# A nanobody against a thioredoxin family protein: predict each edit

The target is a thioredoxin family protein, possibly shown as a single domain. Proteins of this family typically carry a redox-active pair of cysteines just after a tryptophan, here C13 and C16 after W12.

Target sequence: MNVGIVFFGASWCRPCKAAWPLTQRMAEEFGVALDYVDVEYGDNRANDVTAIPTVRAYDEHGDMVAEIRGNVSQGQLDAFFGELS

The binder is a nanobody, a single antibody domain that usually grips its target with three loops, CDR1, CDR2 and CDR3. Residues are numbered straight along each chain, not by an antibody scheme.

Starting binder: QVQLVESGGGLVQAGGSLRLSCTASGRTSSIALMAWFRQAPGKEREFLATVRWDGGSTYYMDSVKGRFTISRDKGKNTVYLQMDSLKPEDTAVYYCTAYADGYGAIIYWGQGTQVTVSS

This is the structural model for those sequences.
Amino acid sequence: MNVGIVFFGASWCRPCKAAWPLTQRMAEEFGVALDYVDVEYGDNRANDVTAIPTVRAYDEHGDMVAEIRGNVSQGQLDAFFGELS
Amino acid sequence: QVQLVESGGGLVQAGGSLRLSCTASGRTSSIALMAWFRQAPGKEREFLATVRWDGGSTYYMDSVKGRFTISRDKGKNTVYLQMDSLKPEDTAVYYCTAYADGYGAIIYWGQGTQVTVSS
Repeated sequence: MNVGIVFFGASWCRPCKAAWPLTQRMAEEFGVALDYVDVEYGDNRANDVTAIPTVRAYDEHGDMVAEIRGNVSQGQLDAFFGELS
Repeated sequence: QVQLVESGGGLVQAGGSLRLSCTASGRTSSIALMAWFRQAPGKEREFLATVRWDGGSTYYMDSVKGRFTISRDKGKNTVYLQMDSLKPEDTAVYYCTAYADGYGAIIYWGQGTQVTVSS
């Protein structure tokens, strides 16, 4: 499956600052594209995000196939990226 | 926990103006950003504008830029949406949101206020 990862966050969000480098490392390790969306600047994909940080995977059709919402830890990232393999 | 209450909605003629208010209460010290969204019947929710709580910098979607103005009054824990040159297409329920900085970076939503623009 060819997937793209989107990290939803904000520059003022302390949990986002902790989670972003962990997410970057995992995306590099799995060789998948990673995009950062700042909820402050609007994006159609962010309109239903209820907590930040949130990490989502989208398939080549644009359908969401995985999500971590609000609590992005290394353990959750391990499970999230494992689900994509 | 933050509670948000919107007000100022109503019926207005096309070309008219309204000012919406949204007042935050509860644990408001952690609010970093407030925003406005709207949802018209049968449509997906649409992001409109944000204002940073510190510094007051703003951002607008192109669809409302130049017609809508977001502002805030920190002393009253209130964000405003000044809506000018209203069109029938602006008819929707308008929601304010607050983004709190803290554990679980929670996005709080108001109950919404109806704006109806007649032609």

The starting design has no settled position on the target: the model cannot say with confidence where it sits. All structures and outcomes here are computed, not measured, so treat them as plausible but untested. Each trial makes one edit to the running best, which changes only when a variant is predicted to improve on it. Try answering each question before reading on.

## Trial 1: T50K

What happens to affinity for the target when T50K is introduced into the binder?

Predicted affinity falls, and the starting design remains the running best. Position 50 is in CDR2, where the edit swaps a small, polar threonine for a long, positively charged lysine. Neither version has a dependable placement, so no contact can be said to be lost or gained. The change in size and charge may be unwelcome here, but the model gives no contact to support that.

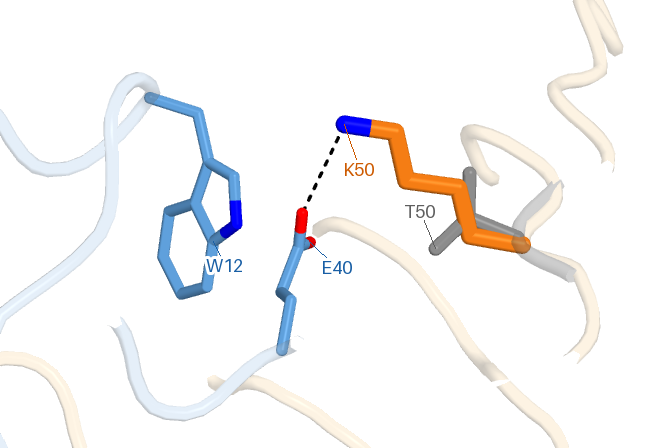
Trial 1, T50K: the old side chain is gray, the new one orange and target residues W12 and E40 blue, with the old binder laid onto the new pose. Each close-up shows one of several predicted models, with close polar atoms joined by dashes; some don't hold up in repeat predictions, and the text doesn't count them.

## Trial 2: G102K

Tag the G102K variant with one of: better, worse, tie.

Tie, by prediction; the edit is not carried forward. G102 is in CDR3, and glycine has no side chain to offer. Lysine adds a long, charged one, yet K102 makes no lasting contact with the target in the model. A side chain that finds no partner would be expected to add little, which fits the result.

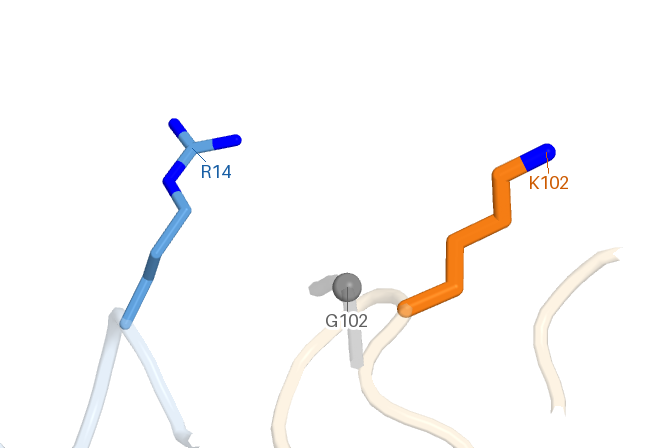
Trial 2, G102K: the old and new residues at position 102, with target residue R14.

## Trial 3: L33E

For the L33E variant, indicate the direction of any change in binding to the target.

Downward: binding is predicted to deteriorate, so L33 stays. This CDR1 edit replaces a greasy leucine with a negatively charged glutamate. The placement is uncertain before and after, so the contacts cannot explain the drop. One possibility is that position 33 favors a nonpolar side chain over a charged one.

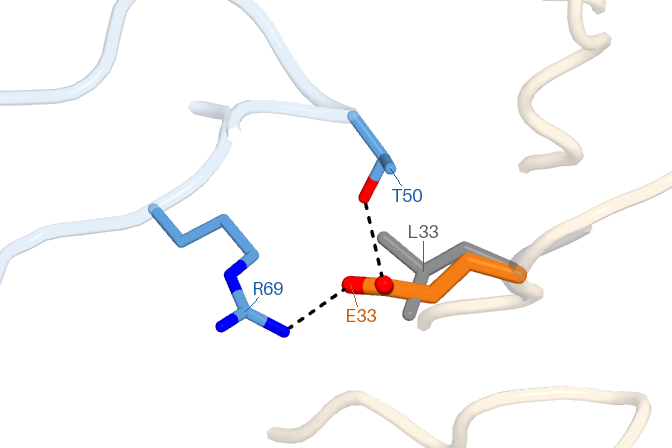
Trial 3, L33E: the old and new side chains near target residues T50 and R69, with the old binder laid onto the new pose.

## Trial 4: Y59G

Hypothetically, would Y59G make this binder worse at binding the target or better?

Worse, the model predicts, and the running best is unchanged. Y59 is a large aromatic residue in CDR2; glycine removes its whole side chain. Neither form has a reliable position on the target, so the lost partner cannot be named. Losing the bulk and the aromatic ring is the likeliest reason.

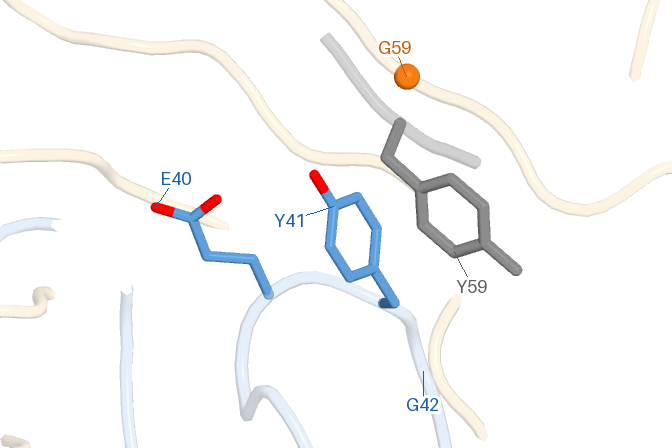
Trial 4, Y59G: the old and new residues at position 59, with target residues E40, Y41 and G42.

## Trial 5: Y59F

What happens to affinity for the target when Y59F is introduced into the binder?

Predicted affinity holds about steady, and the running best keeps its tyrosine. Phenylalanine has the same ring as tyrosine but lacks the hydroxyl group. The starting tyrosine has no settled contacts, whereas F59 is modelled resting against the target's Y41, one aromatic ring near another. Set beside Y59G, this suggests that the ring matters more at position 59 than the hydroxyl does.

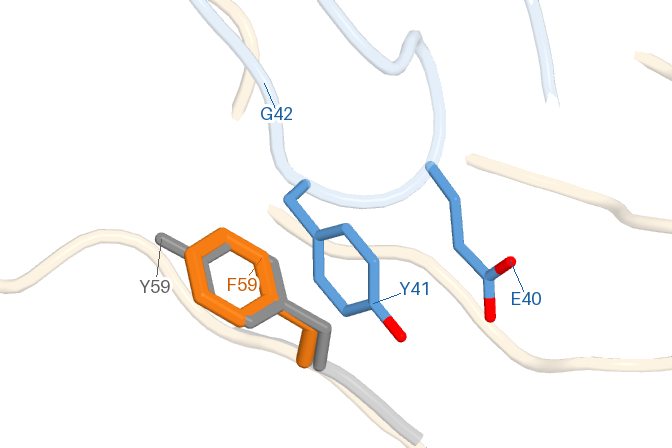
Trial 5, Y59F: the old and new side chains, with target residues E40, Y41 and G42.

## Trial 6: Y99D

Tag the Y99D variant with one of: better, worse, tie.

Worse, by prediction, so Y99 is kept. Position 99 lies early in CDR3. The edit trades a big aromatic side chain for a small, negatively charged one. With no trustworthy placement on either side of the change, the contacts are silent about the cause. Losing the ring and gaining a charge could each contribute, and this variant cannot separate them.

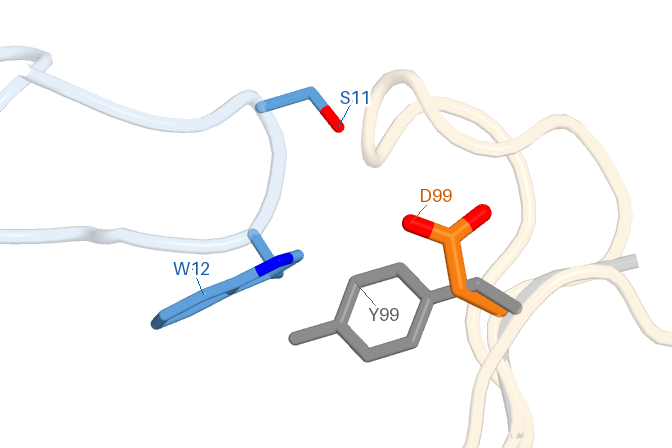
Trial 6, Y99D: the old and new side chains near target residues S11 and W12, with the old binder laid onto the new pose.

## Trial 7: Y59P

For the Y59P variant, indicate the direction of any change in binding to the target.

Downward: predicted binding weakens, and the edit is dropped. Back in CDR2, proline is nonpolar but smaller than tyrosine and not aromatic. Neither version has a well-defined placement. Still, the result fits the other two edits at this position: glycine and proline, both without a ring, are predicted to do worse, while phenylalanine ties.

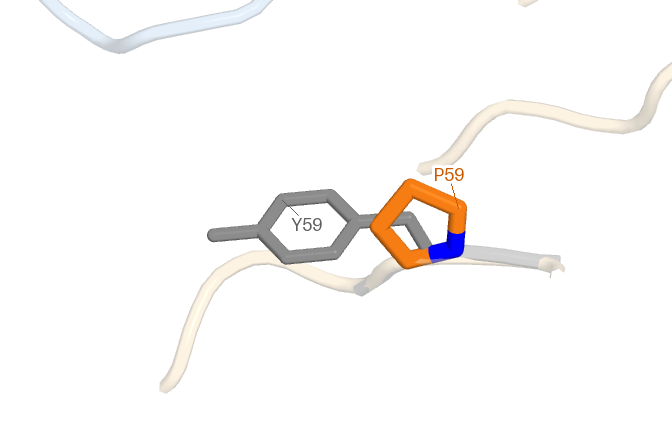
Trial 7, Y59P: the old and new side chains, with the old binder laid onto the new pose and no target residue close enough to be drawn.

## Trial 8: G104P

Hypothetically, would G104P make this binder worse at binding the target or better?

Better, and by a large margin in the prediction. G104P is carried forward and becomes the new running best. G104, in CDR3, has no side chain and no settled contact in the starting design. P104 is modelled against the target's G70, in a loop. A likely reason is that proline gives this part of CDR3 a nonpolar surface to lay on the target, where glycine offers almost none.

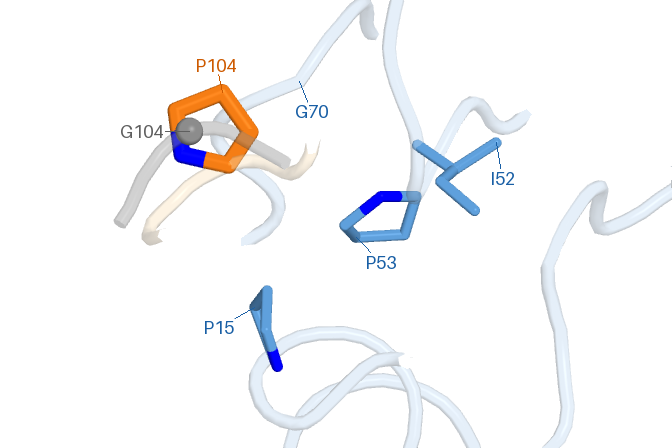
Trial 8, G104P: the old and new residues at position 104, with target residues P15, I52, P53 and G70.

## Trial 9: P104S

What happens to affinity for the target when P104S is introduced into the binder?

Predicted affinity falls, so P104 stays. Serine is small and polar, and S104 still touches the target's G70, just as proline does. The differences lie elsewhere: binder residue Y103 loses its contact with P15 and A105 loses W12, while L33 gains W12 and F47 gains Y41. With contacts moving both ways, the tally doesn't settle the matter; serine's smaller nonpolar surface may be part of it.

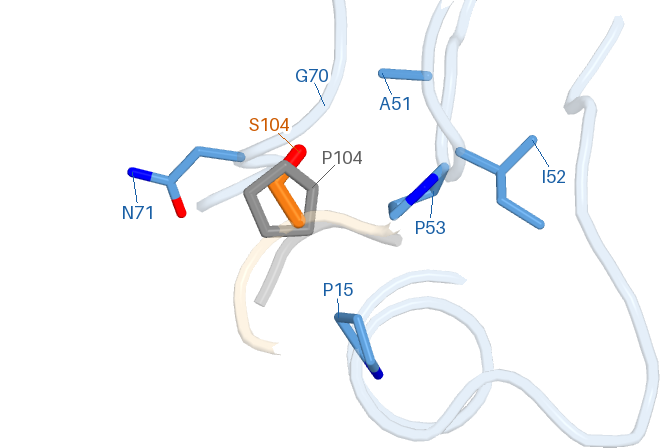
Trial 9, P104S: the old and new side chains, with target residues P15, A51, I52, P53, G70 and N71.

## Trial 10: A105V

Tag the A105V variant with one of: better, worse, tie.

Better, again by a large predicted margin, and A105V joins G104P in the running best. A105, in CDR3, already sits against the target's W12 and I52, and its backbone shares a hydrogen bond with the backbone of I52. V105 keeps all of that and also reaches C13. Elsewhere, L33 now meets W12, F47 meets Y41 and I107 meets A51. Valine's slightly larger greasy side chain probably fills this nonpolar spot better than alanine's.

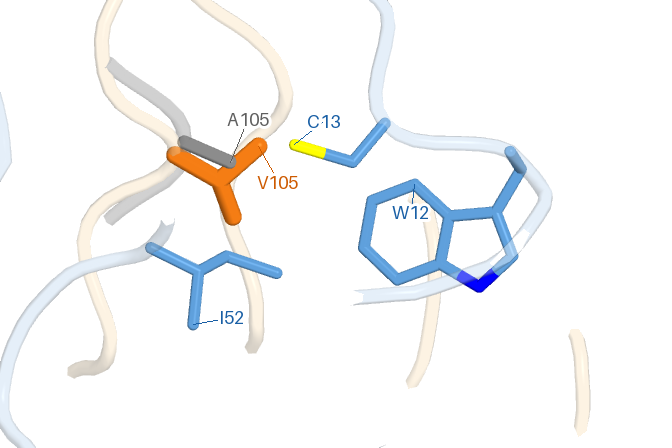
Trial 10, A105V: the old and new side chains, with target residues W12, C13 and I52.

## Trial 11: A32F

For the A32F variant, indicate the direction of any change in binding to the target.

Downward: binding is predicted to deteriorate, and A32 remains. In CDR1, small A32 rests against the target's W12. F32 is much larger and aromatic, yet it meets the same tryptophan and no other target residue. The contacts therefore don't explain the loss. Phenylalanine may simply be too bulky for this spot.

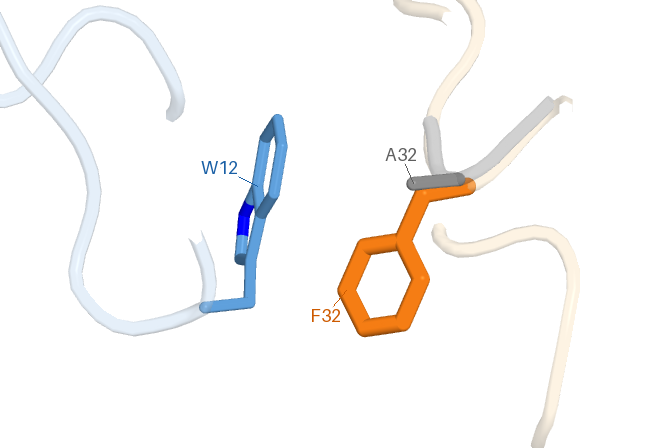
Trial 11, A32F: the old and new side chains, with target residue W12.

## Trial 12: D101R

Hypothetically, would D101R make this binder worse at binding the target or better?

Better, the model predicts, though without the large margin of the two earlier gains. D101R is carried forward, so the running best now holds G104P/A105V/D101R. D101, in CDR3, is short and negatively charged, and makes only slight contact with W12. R101 is longer and positively charged, and its side chain forms a hydrogen bond to the backbone of W12. That new bond is a reasonable explanation for the gain.

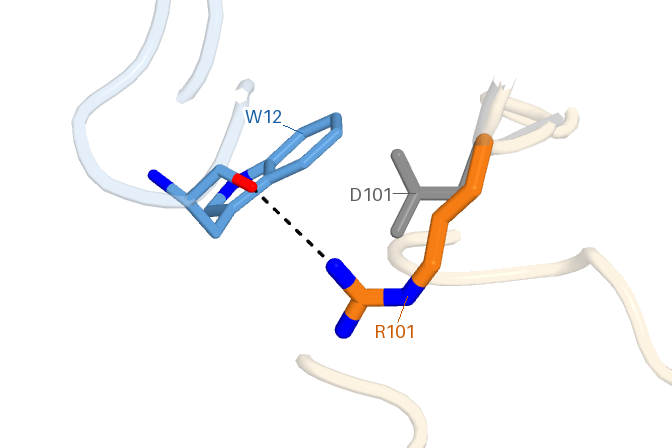
Trial 12, D101R: the old and new side chains, with target residue W12.

## Trial 13: I107T

What happens to affinity for the target when I107T is introduced into the binder?

Predicted affinity falls sharply, and I107 is retained. Late in CDR3, I107 lies against the target's V49, T50 and A51, while its backbone hydrogen-bonds with that of T50. T107 keeps the backbone bond but touches only T50, and the whole binder shifts on the target. Threonine is smaller and more polar than isoleucine, so the loss of greasy contact is the probable cause.

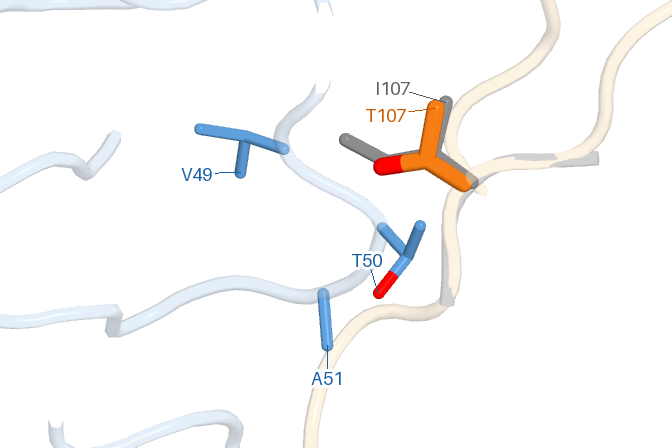
Trial 13, I107T: the old and new side chains, with target residues V49, T50 and A51.

## Trial 14: P104S

Tag the P104S variant with one of: better, worse, tie.

Tie, by prediction, so the running best keeps its proline. This edit was tried in trial 9, but now the background also has V105 and R101. P104 sits against the target's A51 and G70; S104 keeps only G70, and Y103 again lets go of P15. Despite those losses, the predicted cost seen before is gone. Perhaps the stronger contacts around position 104 make its side chain less critical.

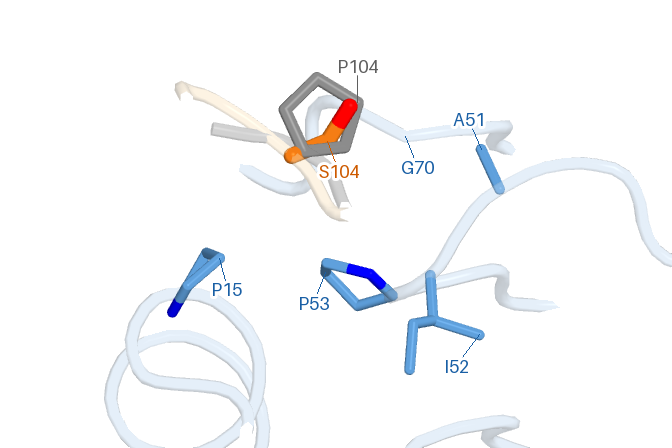
Trial 14, P104S: the old and new side chains, with target residues P15, A51, I52, P53 and G70.

## Trial 15: G102D

For the G102D variant, indicate the direction of any change in binding to the target.

Downward, and steeply, in the prediction; G102 stays. Glycine makes only marginal contact with the target's P15, and so does the aspartate that replaces it. The other change is that P104 loses A51, but the same loss came with a tie in trial 14, so it is a poor explanation. The contacts leave this large drop unexplained.

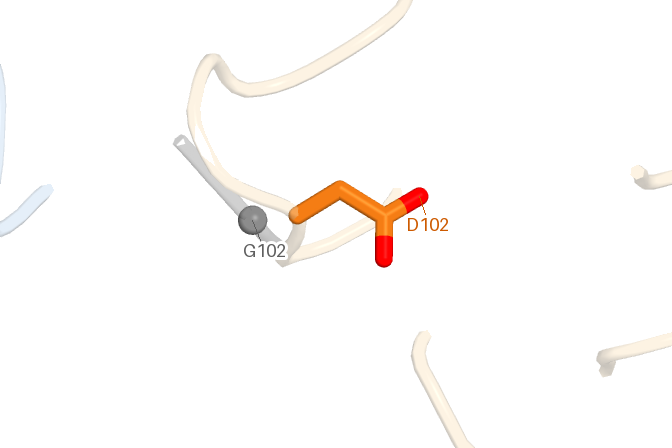
Trial 15, G102D: the old and new residues at position 102, with no target residue close enough to be drawn.

## Trial 16: Y103K

Hypothetically, would Y103K make this binder worse at binding the target or better?

Neither better nor worse, the model predicts, and Y103 is kept. This CDR3 tyrosine hydrogen-bonds to the target's R14 and rests against R14 and P15. K103 keeps only the contact with P15. Lysine and R14 are both positively charged, so losing that partner is unsurprising. The near-tie suggests that the contacts with R14 contribute little to predicted affinity.

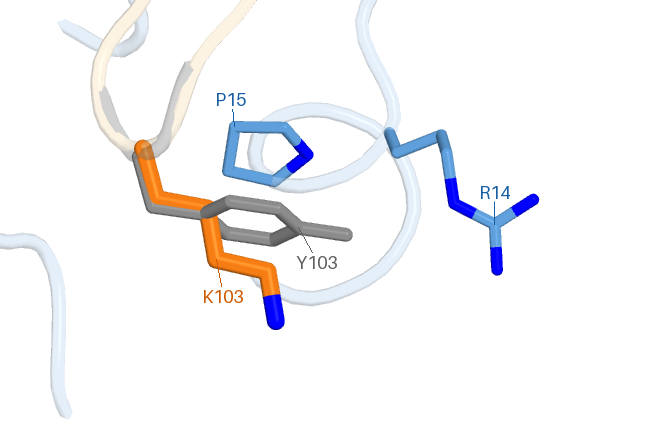
Trial 16, Y103K: the old and new side chains, with target residues R14 and P15.

## Trial 17: Y99G

What happens to affinity for the target when Y99G is introduced into the binder?

Predicted affinity falls sharply, and Y99 stays. Its side chain lies against the target's W12 and V39; G99 keeps only a faint touch on W12. P104 also loses A51, while R45 and W109 both pick up N47. Those gains evidently don't compensate in the model. The missing aromatic side chain is the likely cause, in line with the poorer prediction for Y99D.

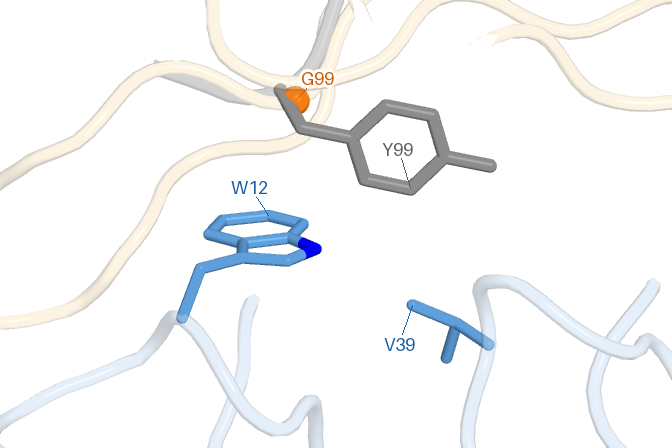
Trial 17, Y99G: the old and new residues at position 99, with target residues W12 and V39.

## Trial 18: V105F

Tag the V105F variant with one of: better, worse, tie.

Worse, and by a wide predicted margin, so V105 remains. F105 keeps every contact valine makes, with W12, C13 and I52, along with the backbone hydrogen bond to I52. It even adds P15. More contact does not mean better predicted binding here. Phenylalanine is probably too large for a site that valine suits.

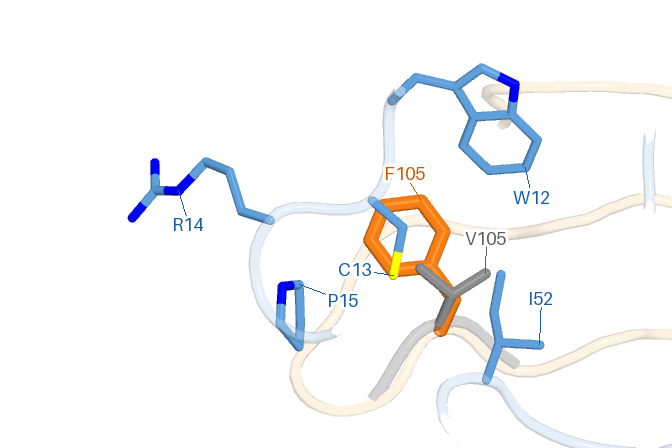
Trial 18, V105F: the old and new side chains, with target residues W12, C13, R14, P15 and I52.

## Trial 19: I107F

For the I107F variant, indicate the direction of any change in binding to the target.

Downward, again by a large predicted margin, and I107 is kept. F107 holds on to V49, T50 and A51 and to the backbone bond with T50, and it also reaches V39 and I52. Both side chains are greasy, so polarity is not the issue. Size is the likelier one: phenylalanine may be too bulky here.

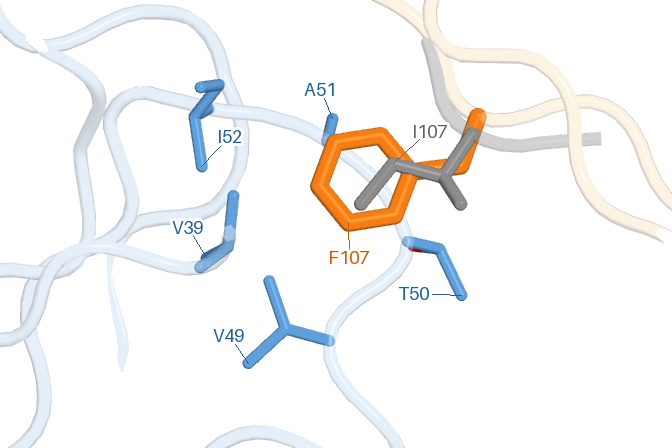
Trial 19, I107F: the old and new side chains, with target residues V39, V49, T50, A51 and I52.

## What this target wants from a binder

The overall best is the variant reached in trial 12, which carries G104P/A105V/D101R relative to the start. It is predicted to bind far better than the starting design, and its modelled placement is now confident.

Final binder: QVQLVESGGGLVQAGGSLRLSCTASGRTSSIALMAWFRQAPGKEREFLATVRWDGGSTYYMDSVKGRFTISRDKGKNTVYLQMDSLKPEDTAVYYCTAYARGYPVIIYWGQGTQVTVSS

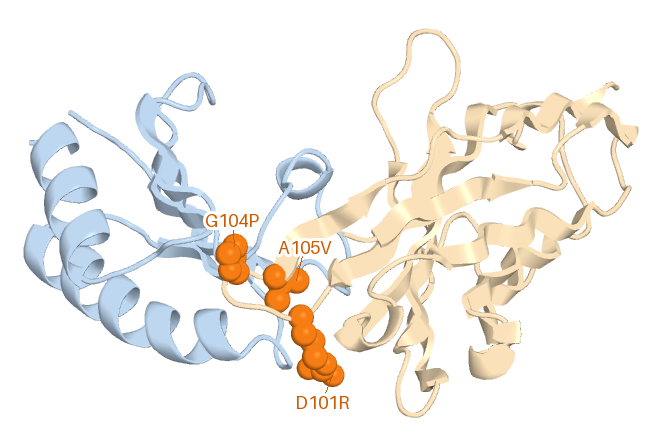
The whole final complex, with the target pale blue, the binder pale orange and the side chains that differ from the start shown as orange spheres.

The predictions favor a CDR3 that lays snug, nonpolar side chains along the target's W12, C13 and the loop from V49 to I52. At position 105, valine does better than alanine or phenylalanine: medium-sized and greasy is best. Position 107 follows a similar rule, with isoleucine ahead of both polar threonine and bulky phenylalanine. Position 99 calls for its aromatic tyrosine, which covers W12 and V39; glycine and aspartate both do worse.

Around these, arginine at 101 is favored for its side-chain hydrogen bond to the backbone of W12. Proline at 104 far outdoes glycine, though serine matches it in the final background. Position 103 tolerates lysine. Glycine is the safe choice at 102, since aspartate is predicted to be very costly there, and lysine tied only in the starting design, whose placement was unsettled.

CDR1 and CDR2 play supporting parts. Small A32 and greasy L33 both meet W12, and the edits to phenylalanine and glutamate there are predicted to hurt. Position 59 wants an aromatic ring near Y41. T50 hydrogen-bonds through its side chain to the backbone of E40, and lysine in its place does worse. R52 pairs its positive charge with E40 and hydrogen-bonds to S11; it looks useful, but no trial tests it.

What to avoid, then, is oversized side chains at 32, 105 and 107, lost rings at 59 and 99, and the assumption that extra contacts always help.